Target, a phage ABA sandwich domain-containing protein: MNDRELLELAARAAGMNIQRSRLDDPLHRDFLMNGEGVRNPGQCSFPWNPLTDDGDALRLAVTRGLVVTPDRENQRTLVSNSAGHEYCAIYWDQLGEMAATRLAITEAAAEIGKSMGGGE

Starting nanobody (VHH): EVQLLESGGGEVQPGGSLRLSCAASGFTGDIPLMSWYRQAPGKQREWVSTIYYGGSTYYAESVKGRFTISRDNAKNTLYLQMSSLRAEDTAVYYCAKLESTPGPSGFREYRTYWGQGTLVTVKP

Predicted complex (target, then binder):
């Protein structure tokens, strides 16, 4: 699963309106809008990336009711839901505590979004 | 057996270029990303660059515009093209690979695998 697909699934889980950036800009990252589709002249979609932005990751976890457990004994982040279903754990040694936590939240949300898309 | 083998390190002059390679073998799980890290003498290991399986790339601010991460999926090899090298780029460079293994009830555990490192020295 590529990171665009990961982010699209996570946004779906959060109920966000998704709008891709322009495809003819090879350096332009995908931007996902949260909110109404009304545009002001000179404005583009809001940037959204829970893999790189702490606030976006926290809002994603809050929106989906994810339980985020920093396990300092094992140096990993566990993400589960309030019913006790465990989605994933990511050890901190490669990405550090914060980036591993952002990835774990995003992966868990994407798994939720995948199950929502299966009814297409 | 999972393995990561770095190569391509060496000595260069300031402003020079090197291409590092990391051959990955034995991995069978989902691979969300691979990364390069570096550790200068007496310093903590620091993140350099990450590439996701789908090709999106990210860089530490200190290397943006000078380093390019890439991957050859057919050869299962990660690359770091380094240019405009500076003395502060001197470090042991490590390849890292994040791989998930399935657990009970669909739980996924993501563990990091590290290579042994390749030394890059930029002469003053």
């Amino acid at each position: 699963m590529n990171d665009r697909e990961l982010l699209e699934l996570a946004a779906r889980a959060a109920g966000m309106n998704i709008q891709r950036s322009r495809l003819d800009d090879p350096l332009h990252r995908d931007f996902l809008m949260n909110g109404e589709g009304v545009r002001n002249p000179g404005q583009c979609s809001f940037p959204w990336n829970p893999l790189t932005d702490d606030g976006d990751a926290l809002r994603l976890a809050v929106t989906r009711g994810l339980v985020v457990t920093p396990d300092r004994e094992n140096q990993r982040t566990l993400v589960s839901n309030s019913a006790g279903h465990e989605y994933c754990a990511i050890y901190w040694d490669q990405l550090g505590e914060m980036a591993a936590t952002r990835l774990a939240i995003t992966e868990a949300a994407a798994e939720i979004g995948k199950s929502m898309g299966g009814g297409e | 057996e999972v393995q990561l083998l770095e190569s391509g390190g060496g000595e260069v002059q300031p402003g020079g270029s090197l291409r590092l390679s990391c051959a990955a073998s034995g991995f069978t799980g989902d691979i969300p990303l691979m990364s390069w890290y570096r550790q200068a003498p007496g310093k903590q290991r620091e993140w350099v660059s990450t590439i996701y399986y789908g090709g999106s790339t990210y860089y530490a601010e200190s290397v943006k515009g000078r380093f390019t991460i890439s991957r050859d999926n057919a050869k299962n090899t990660l690359y770091l093209q380094m240019s405009s090298l500076r003395a502060e780029d001197t470090a042991v460079y490590y390849c890292a690979k994040l791989e998930s293994t399935p657990g009970p009830s669909g739980f996924r555990e993501y563990r990091t695998y590290w290579g042994q490192g390749t030394l890059v020295t930029v002469k003053p």

The site centres on a target strand, Tyr87 to Tyr91, and the following loop, Asp93 to Leu95. The binder's CDR3 pairs with the strand backbone to backbone, while CDR1, framework and CDR3 residues gather around the loop. CDR2 reaches toward the target's N-terminus, near Asp3. Numbering is sequential along each chain and follows no antibody scheme.

All structures and binding outcomes here come from computation, and none is measured. Each trial is built on, and compared with, the best design so far, which I call the reference.

Trial 1 changes Ser56 to Lys in CDR2, where the serine hydrogen bonds to target Asp3. Predicted binding is about the same, so the starting design remains the reference. The lysine only grazes target Asp3 and Asp30. Elsewhere, binder Leu98 gains packing on target Ile90, while binder Tyr37 and Trp114 lose some contact with the target loop. A positive charge near acids probably adds little unless it actually pairs with one.

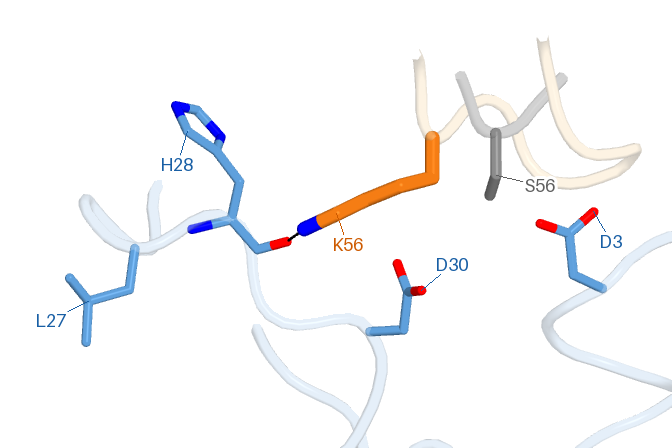
Ser56 to Lys near target Asp3 and Asp30, with the old side chain gray, the new one orange and target residues blue. These views use one predicted model apiece and draw its polar contacts as dashes; the discussion ignores those that don't recur across predictions.

Trial 2 substitutes Leu98 to Asn in CDR3. The leucine's backbone hydrogen bonds to target Gln94. This variant is predicted to bind worse, and it cannot be placed on the target reliably. Asparagine could make the same backbone bond, so that contact doesn't explain the loss, though the position may prefer a nonpolar side chain.

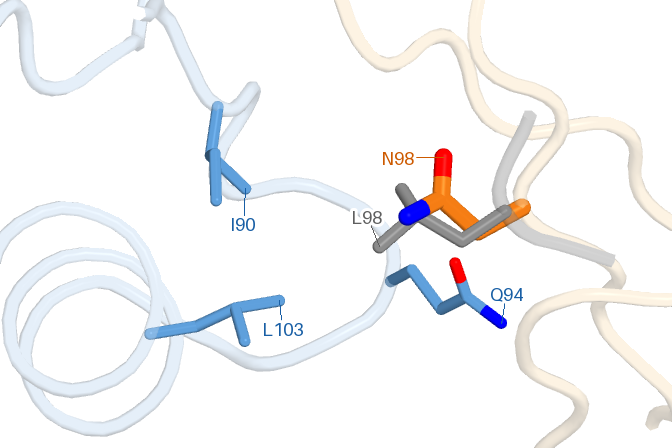
Leu98 to Asn, with target Ile90, Gln94 and Leu103.

In trial 3 the substitution is Leu33 to Ser, at a CDR1 residue that rests against target Leu95. A weaker binder is expected, with no trustworthy model of the complex. Serine is short and polar, so it likely gives up the hydrophobic contact between the leucines.

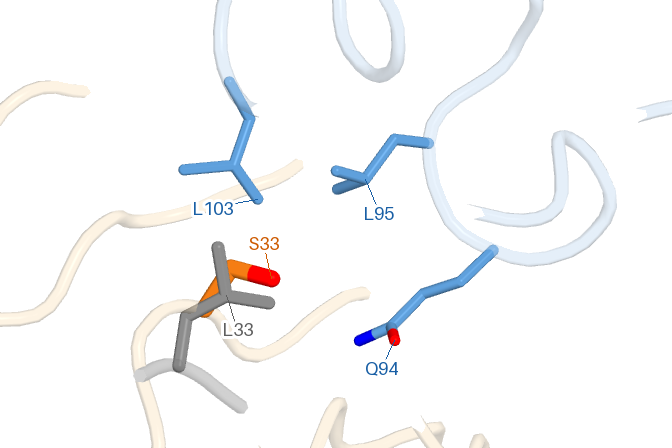
Leu33 to Ser beside target Gln94, Leu95 and Leu103.

Trial 4 takes Phe107 to Ser in CDR3. The ring lies across target Leu78 and the stretch from Glu86 to Ala89. The variant is predicted to bind worse, and its position on the target is uncertain. Presumably serine is too small to cover that broad patch.

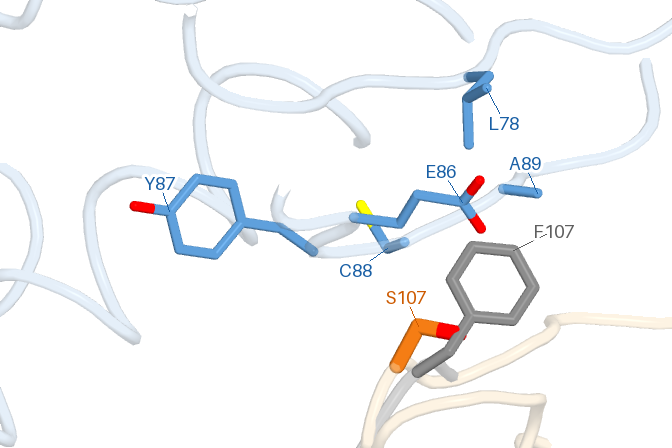
Phe107 to Ser, with target Leu78 and Glu86 through Ala89.

Trial 5 combines Gly54 to Asp, Leu98 to Asn and Tyr110 to Asp. In CDR2, Gly54 just brushes target Asn2 and Asp3, and Leu98 has its backbone bond to target Gln94. Tyr110, in CDR3, sits against target Cys88, Ile90 and Glu107, hydrogen bonds to that glutamate, and pairs with the backbone of target Ala89 and Tyr91.

The combination is expected to be a weaker binder and yields no dependable complex. Leu98 to Asn is already unfavorable alone. The aspartates might add repulsion from target acids and a loss of ring packing, but their shares cannot be separated.

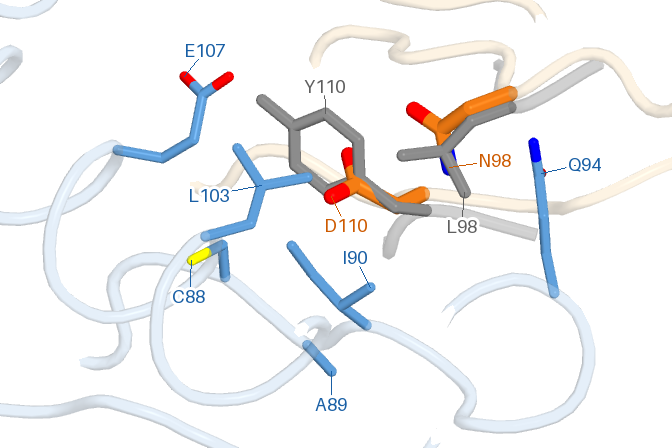
Tyr110 to Asp and Leu98 to Asn, laid onto the reference pose near target Cys88, Ile90, Gln94 and Glu107.

Trial 6 tries Phe107 to Trp, again replacing the ring that covers target Leu78 and Glu86 to Ala89. Binding is predicted to be worse, and no clear binding mode emerges. Since serine also loses here, the patch seems to need a particular fit, and the indole may be too bulky.

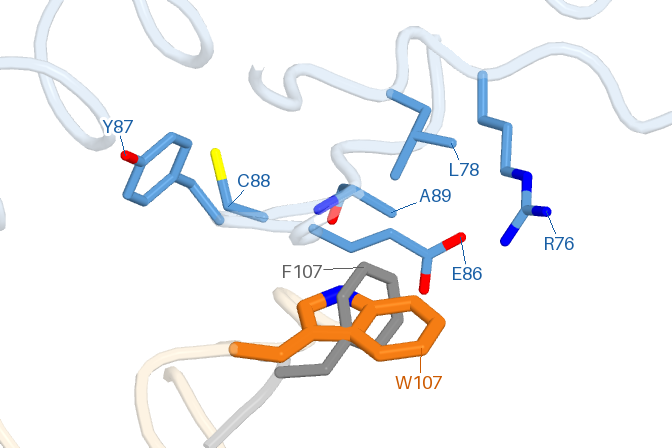
Phe107 to Trp among target Arg76, Leu78 and Glu86 through Ala89.

Trial 7 changes Arg108 to Asp, at a CDR3 position whose backbone pairs with target Tyr87 and Ala89. The result is expected to be a weaker binder, and its contacts cannot be read with confidence. Aspartate is a poor strand former, and its charge may be unwelcome near the target's glutamates. The starting design is still the reference.

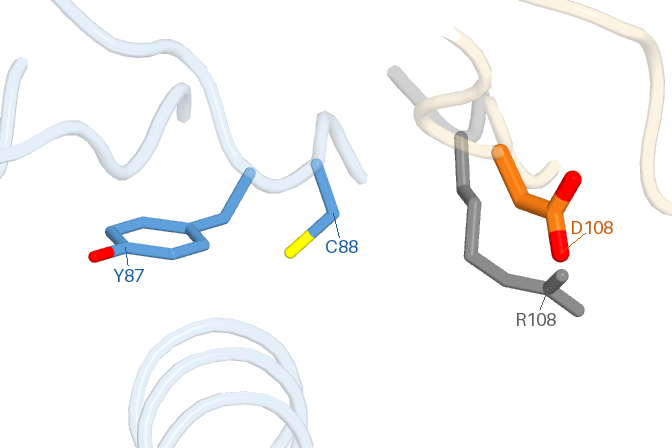
Arg108 to Asp, laid onto the reference pose beside target Tyr87 and Cys88.

Trial 8 is Tyr110 to Phe. The tyrosine packs against target Cys88, Ile90 and Glu107 and hydrogen bonds to the last of these. This variant is predicted to bind better and becomes the reference.

Phenylalanine keeps the packing and backbone pairing without the hydroxyl's bond. Binder Arg108 gains contact with target Glu111, and binder Tyr37 loses its bond to the backbone of target Leu95. In this background the ring appears to be enough, perhaps because the hydroxyl's bond does not repay the cost of taking it out of water.

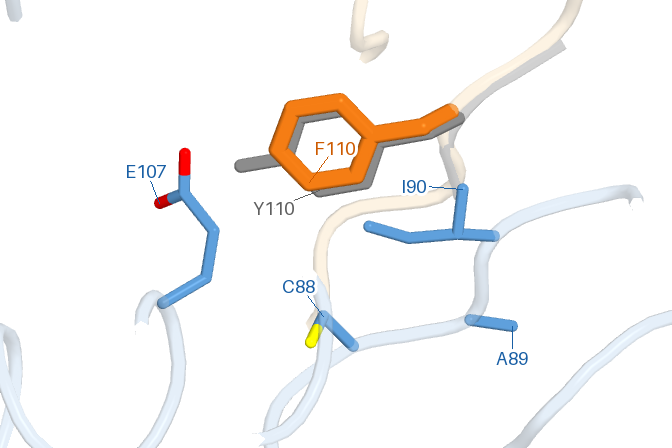
Tyr110 to Phe, with target Cys88, Ala89, Ile90 and Glu107.

Trial 9 substitutes Arg108 to Met. In the new reference, the arginine makes salt bridges to target Glu107 and Glu111 and leans on the latter, in addition to its backbone pairing. The prediction is for worse binding. Methionine keeps the backbone bonds to target Tyr87 and Ala89 but loses the side-chain contacts, which suggests that positive charge is useful here.

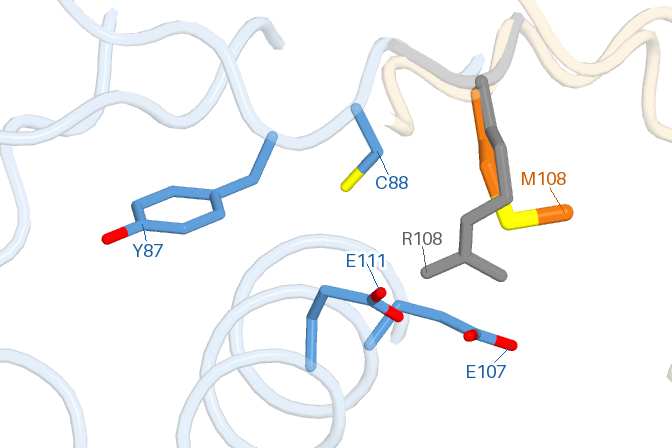
Arg108 to Met near target Tyr87, Cys88, Glu107 and Glu111.

Trial 10 moves to CDR2 with Tyr53 to Pro. The tyrosine rests on target Asn2. Predicted binding is essentially unchanged, and the reference stays. Proline touches the same asparagine, so this contact apparently needs no aromatic ring.

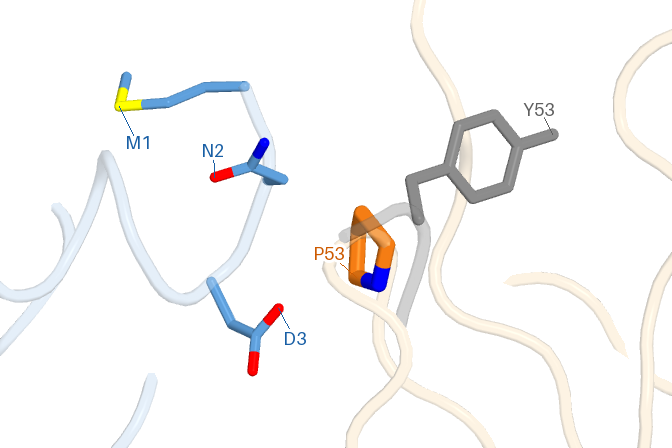
Tyr53 to Pro beside target Met1, Asn2 and Asp3.

Trial 11 makes three CDR3 substitutions: Glu109 to Ile, Phe110 to Trp and Thr112 to Val. Glu109 forms a salt bridge with target Arg76 and both packs against and hydrogen bonds to target Tyr91. Phe110 pairs with the strand and contacts target Cys88, Ile90 and Glu107. Thr112 lies against target Asp93 and Gln94, hydrogen bonding to both.

This is expected to be a far weaker binder, with no credible bound arrangement. Isoleucine and valine cannot make the polar side-chain contacts, and tryptophan may crowd its site. Any of them could be responsible.

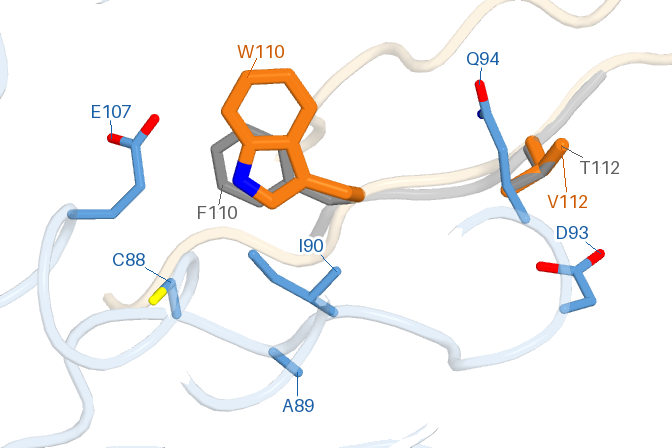
Phe110 to Trp and Thr112 to Val, laid onto the reference pose with target Cys88, Ile90, Asp93, Gln94 and Glu107.

Trial 12 is Arg108 to Glu, replacing the side chain that bridges to target Glu107 and Glu111. It is predicted to bind far worse, and the model does not settle on a reliable complex. Repulsion from those glutamates is the likely cause. That fits the other variants here: neutral methionine loses ground but keeps the strand pairing, while neither acid gives a convincing pose.

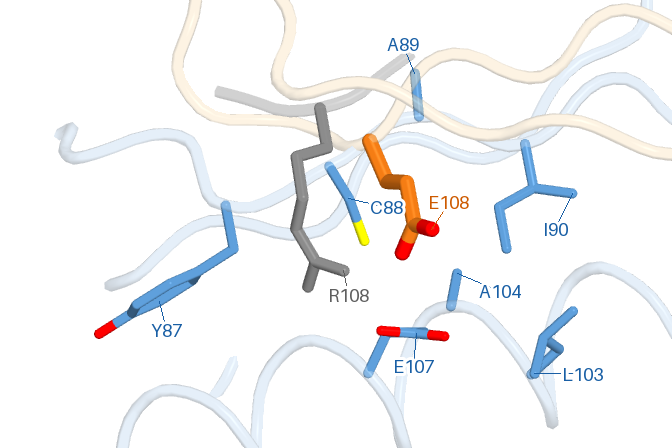
Arg108 to Glu, laid onto the reference pose near target Tyr87 through Ile90 and Glu107.

Trial 13 changes Tyr52 to Arg in CDR2, where the tyrosine lies against target Asp3 and Leu51. The variant is expected to be a far stronger binder and becomes the reference, now carrying Arg52 and Phe110.

Arginine gives up the leucine contact but stays against target Asp3 and adds a salt bridge to it. Giving that acid a charged partner probably explains the gain. Meanwhile, binder Arg108 loses its contacts with target Glu107 and Glu111, so those particular bridges appear dispensable in this background.

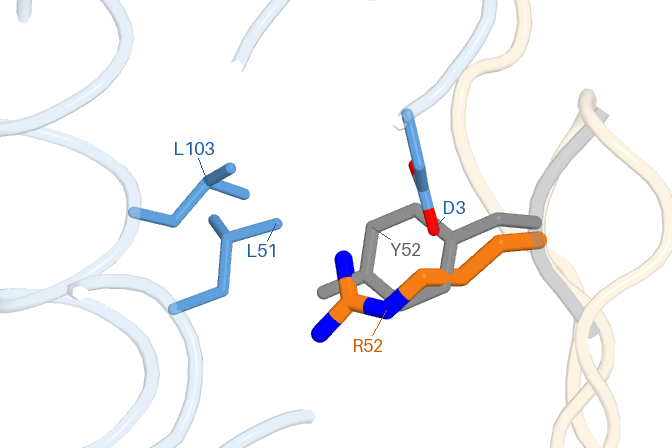
Tyr52 to Arg, with target Asp3, Leu51 and Leu103.

Trial 14 tries Phe107 to Tyr, adding a hydroxyl to the ring that sits on target Leu78 and Glu86 to Ala89. Far worse binding is predicted, and the placement is too uncertain to interpret. The hydroxyl may have neither room nor a partner. Together with serine and tryptophan, this points to a site closely matched to phenylalanine.

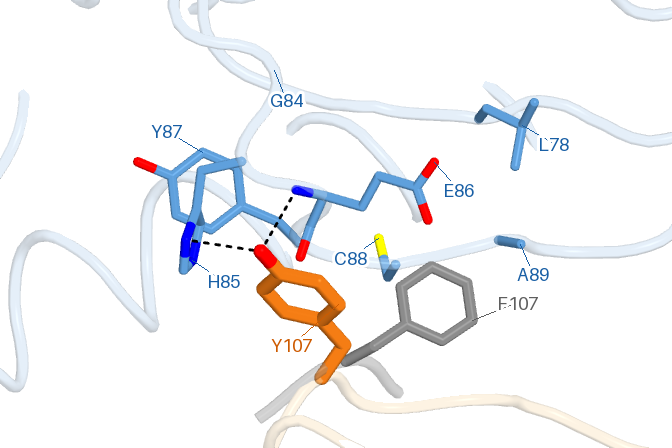
Phe107 to Tyr among target Leu78 and Gly84 through Ala89.

Trial 15 substitutes Tyr53 to Glu. In the current reference, the tyrosine touches target Met1 and Asn2. The variant is predicted to bind about equally well, so the reference is kept. Glutamate stays against target Met1 and hydrogen bonds to its backbone, but leaves the asparagine. As with proline, the position looks tolerant.

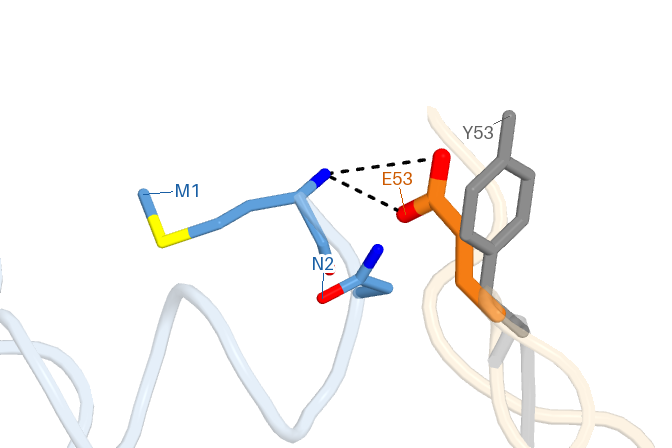
Tyr53 to Glu beside target Met1 and Asn2.

Trial 16 combines Tyr53 to Glu, Phe110 to Tyr and Thr112 to Ser. Tyr53 touches target Met1 and Asn2, and Phe110 pairs with the strand while contacting target Cys88, Ile90 and Glu107. Thr112 both packs against and hydrogen bonds to target Gln94. Together the substitutions are predicted to improve binding, and all three are carried forward.

Glu53 contacts target Met1 and bonds to its backbone. Tyr110 keeps the packing and pairing and regains the bond to target Glu107, while Ser112 keeps the bond to target Gln94 without the packing. No single substitution can take the credit: Glu53 is neutral alone, Ser112 is untested alone, and Tyr110 reverses the favorable change in trial 8. The value of that hydroxyl may depend on its surroundings.

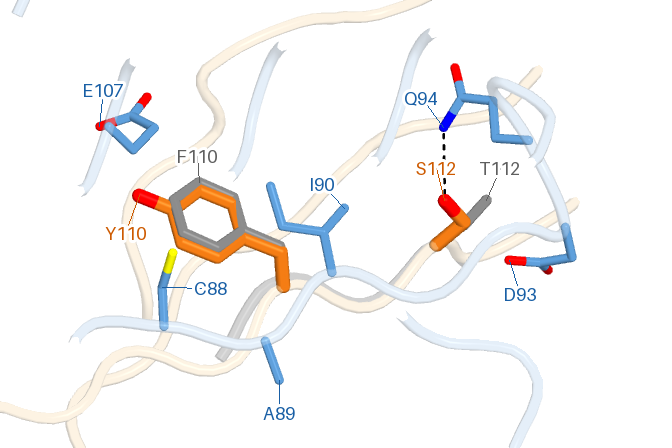
Phe110 to Tyr and Thr112 to Ser, with target Cys88, Ile90, Asp93, Gln94 and Glu107.

The trial 16 variant is the best of the series and is expected to be a far stronger binder than the start, with a confidently modelled interface. Its net substitutions are Tyr52 to Arg, Tyr53 to Glu and Thr112 to Ser.

Final sequence: EVQLLESGGGEVQPGGSLRLSCAASGFTGDIPLMSWYRQAPGKQREWVSTIREGGSTYYAESVKGRFTISRDNAKNTLYLQMSSLRAEDTAVYYCAKLESTPGPSGFREYRSYWGQGTLVTVKP

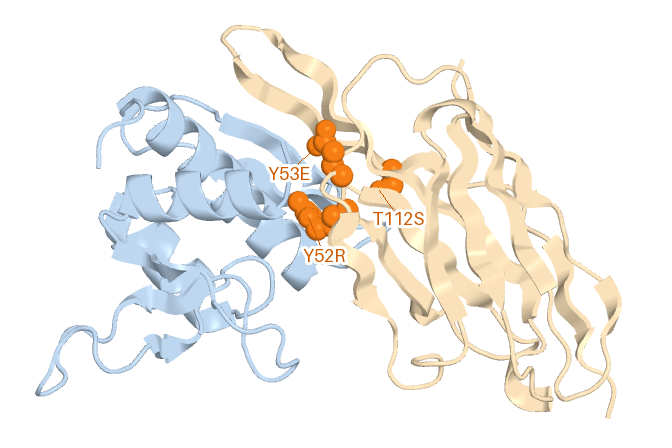
The final complex, with the target pale blue, the binder pale orange and the side chains that differ from the start as orange spheres.

For this target, the predictions favor a CDR3 that pairs with the exposed strand through the backbones of binder positions 108 and 110. They favor phenylalanine at 107, arginine at 108, and phenylalanine or tyrosine at 110. Around the target's Gln94 loop, they favor keeping binder Leu33 and Leu98, and the best design supplies hydrogen bonds from its Ser35, Tyr37, Ser112 and Trp114. In CDR2, the largest predicted gain comes from arginine at 52 facing target Asp3, while binder positions 53 and 56 tolerate the substitutions tried.

The predictions argue against shrinking, enlarging or hydroxylating the binder's ring at 107, removing or reversing the charge at 108, and putting small polar residues at 33 or 98. Aspartate or tryptophan at 110 and nonpolar residues at 109 and 112 also deserve caution, though they appear only in combinations.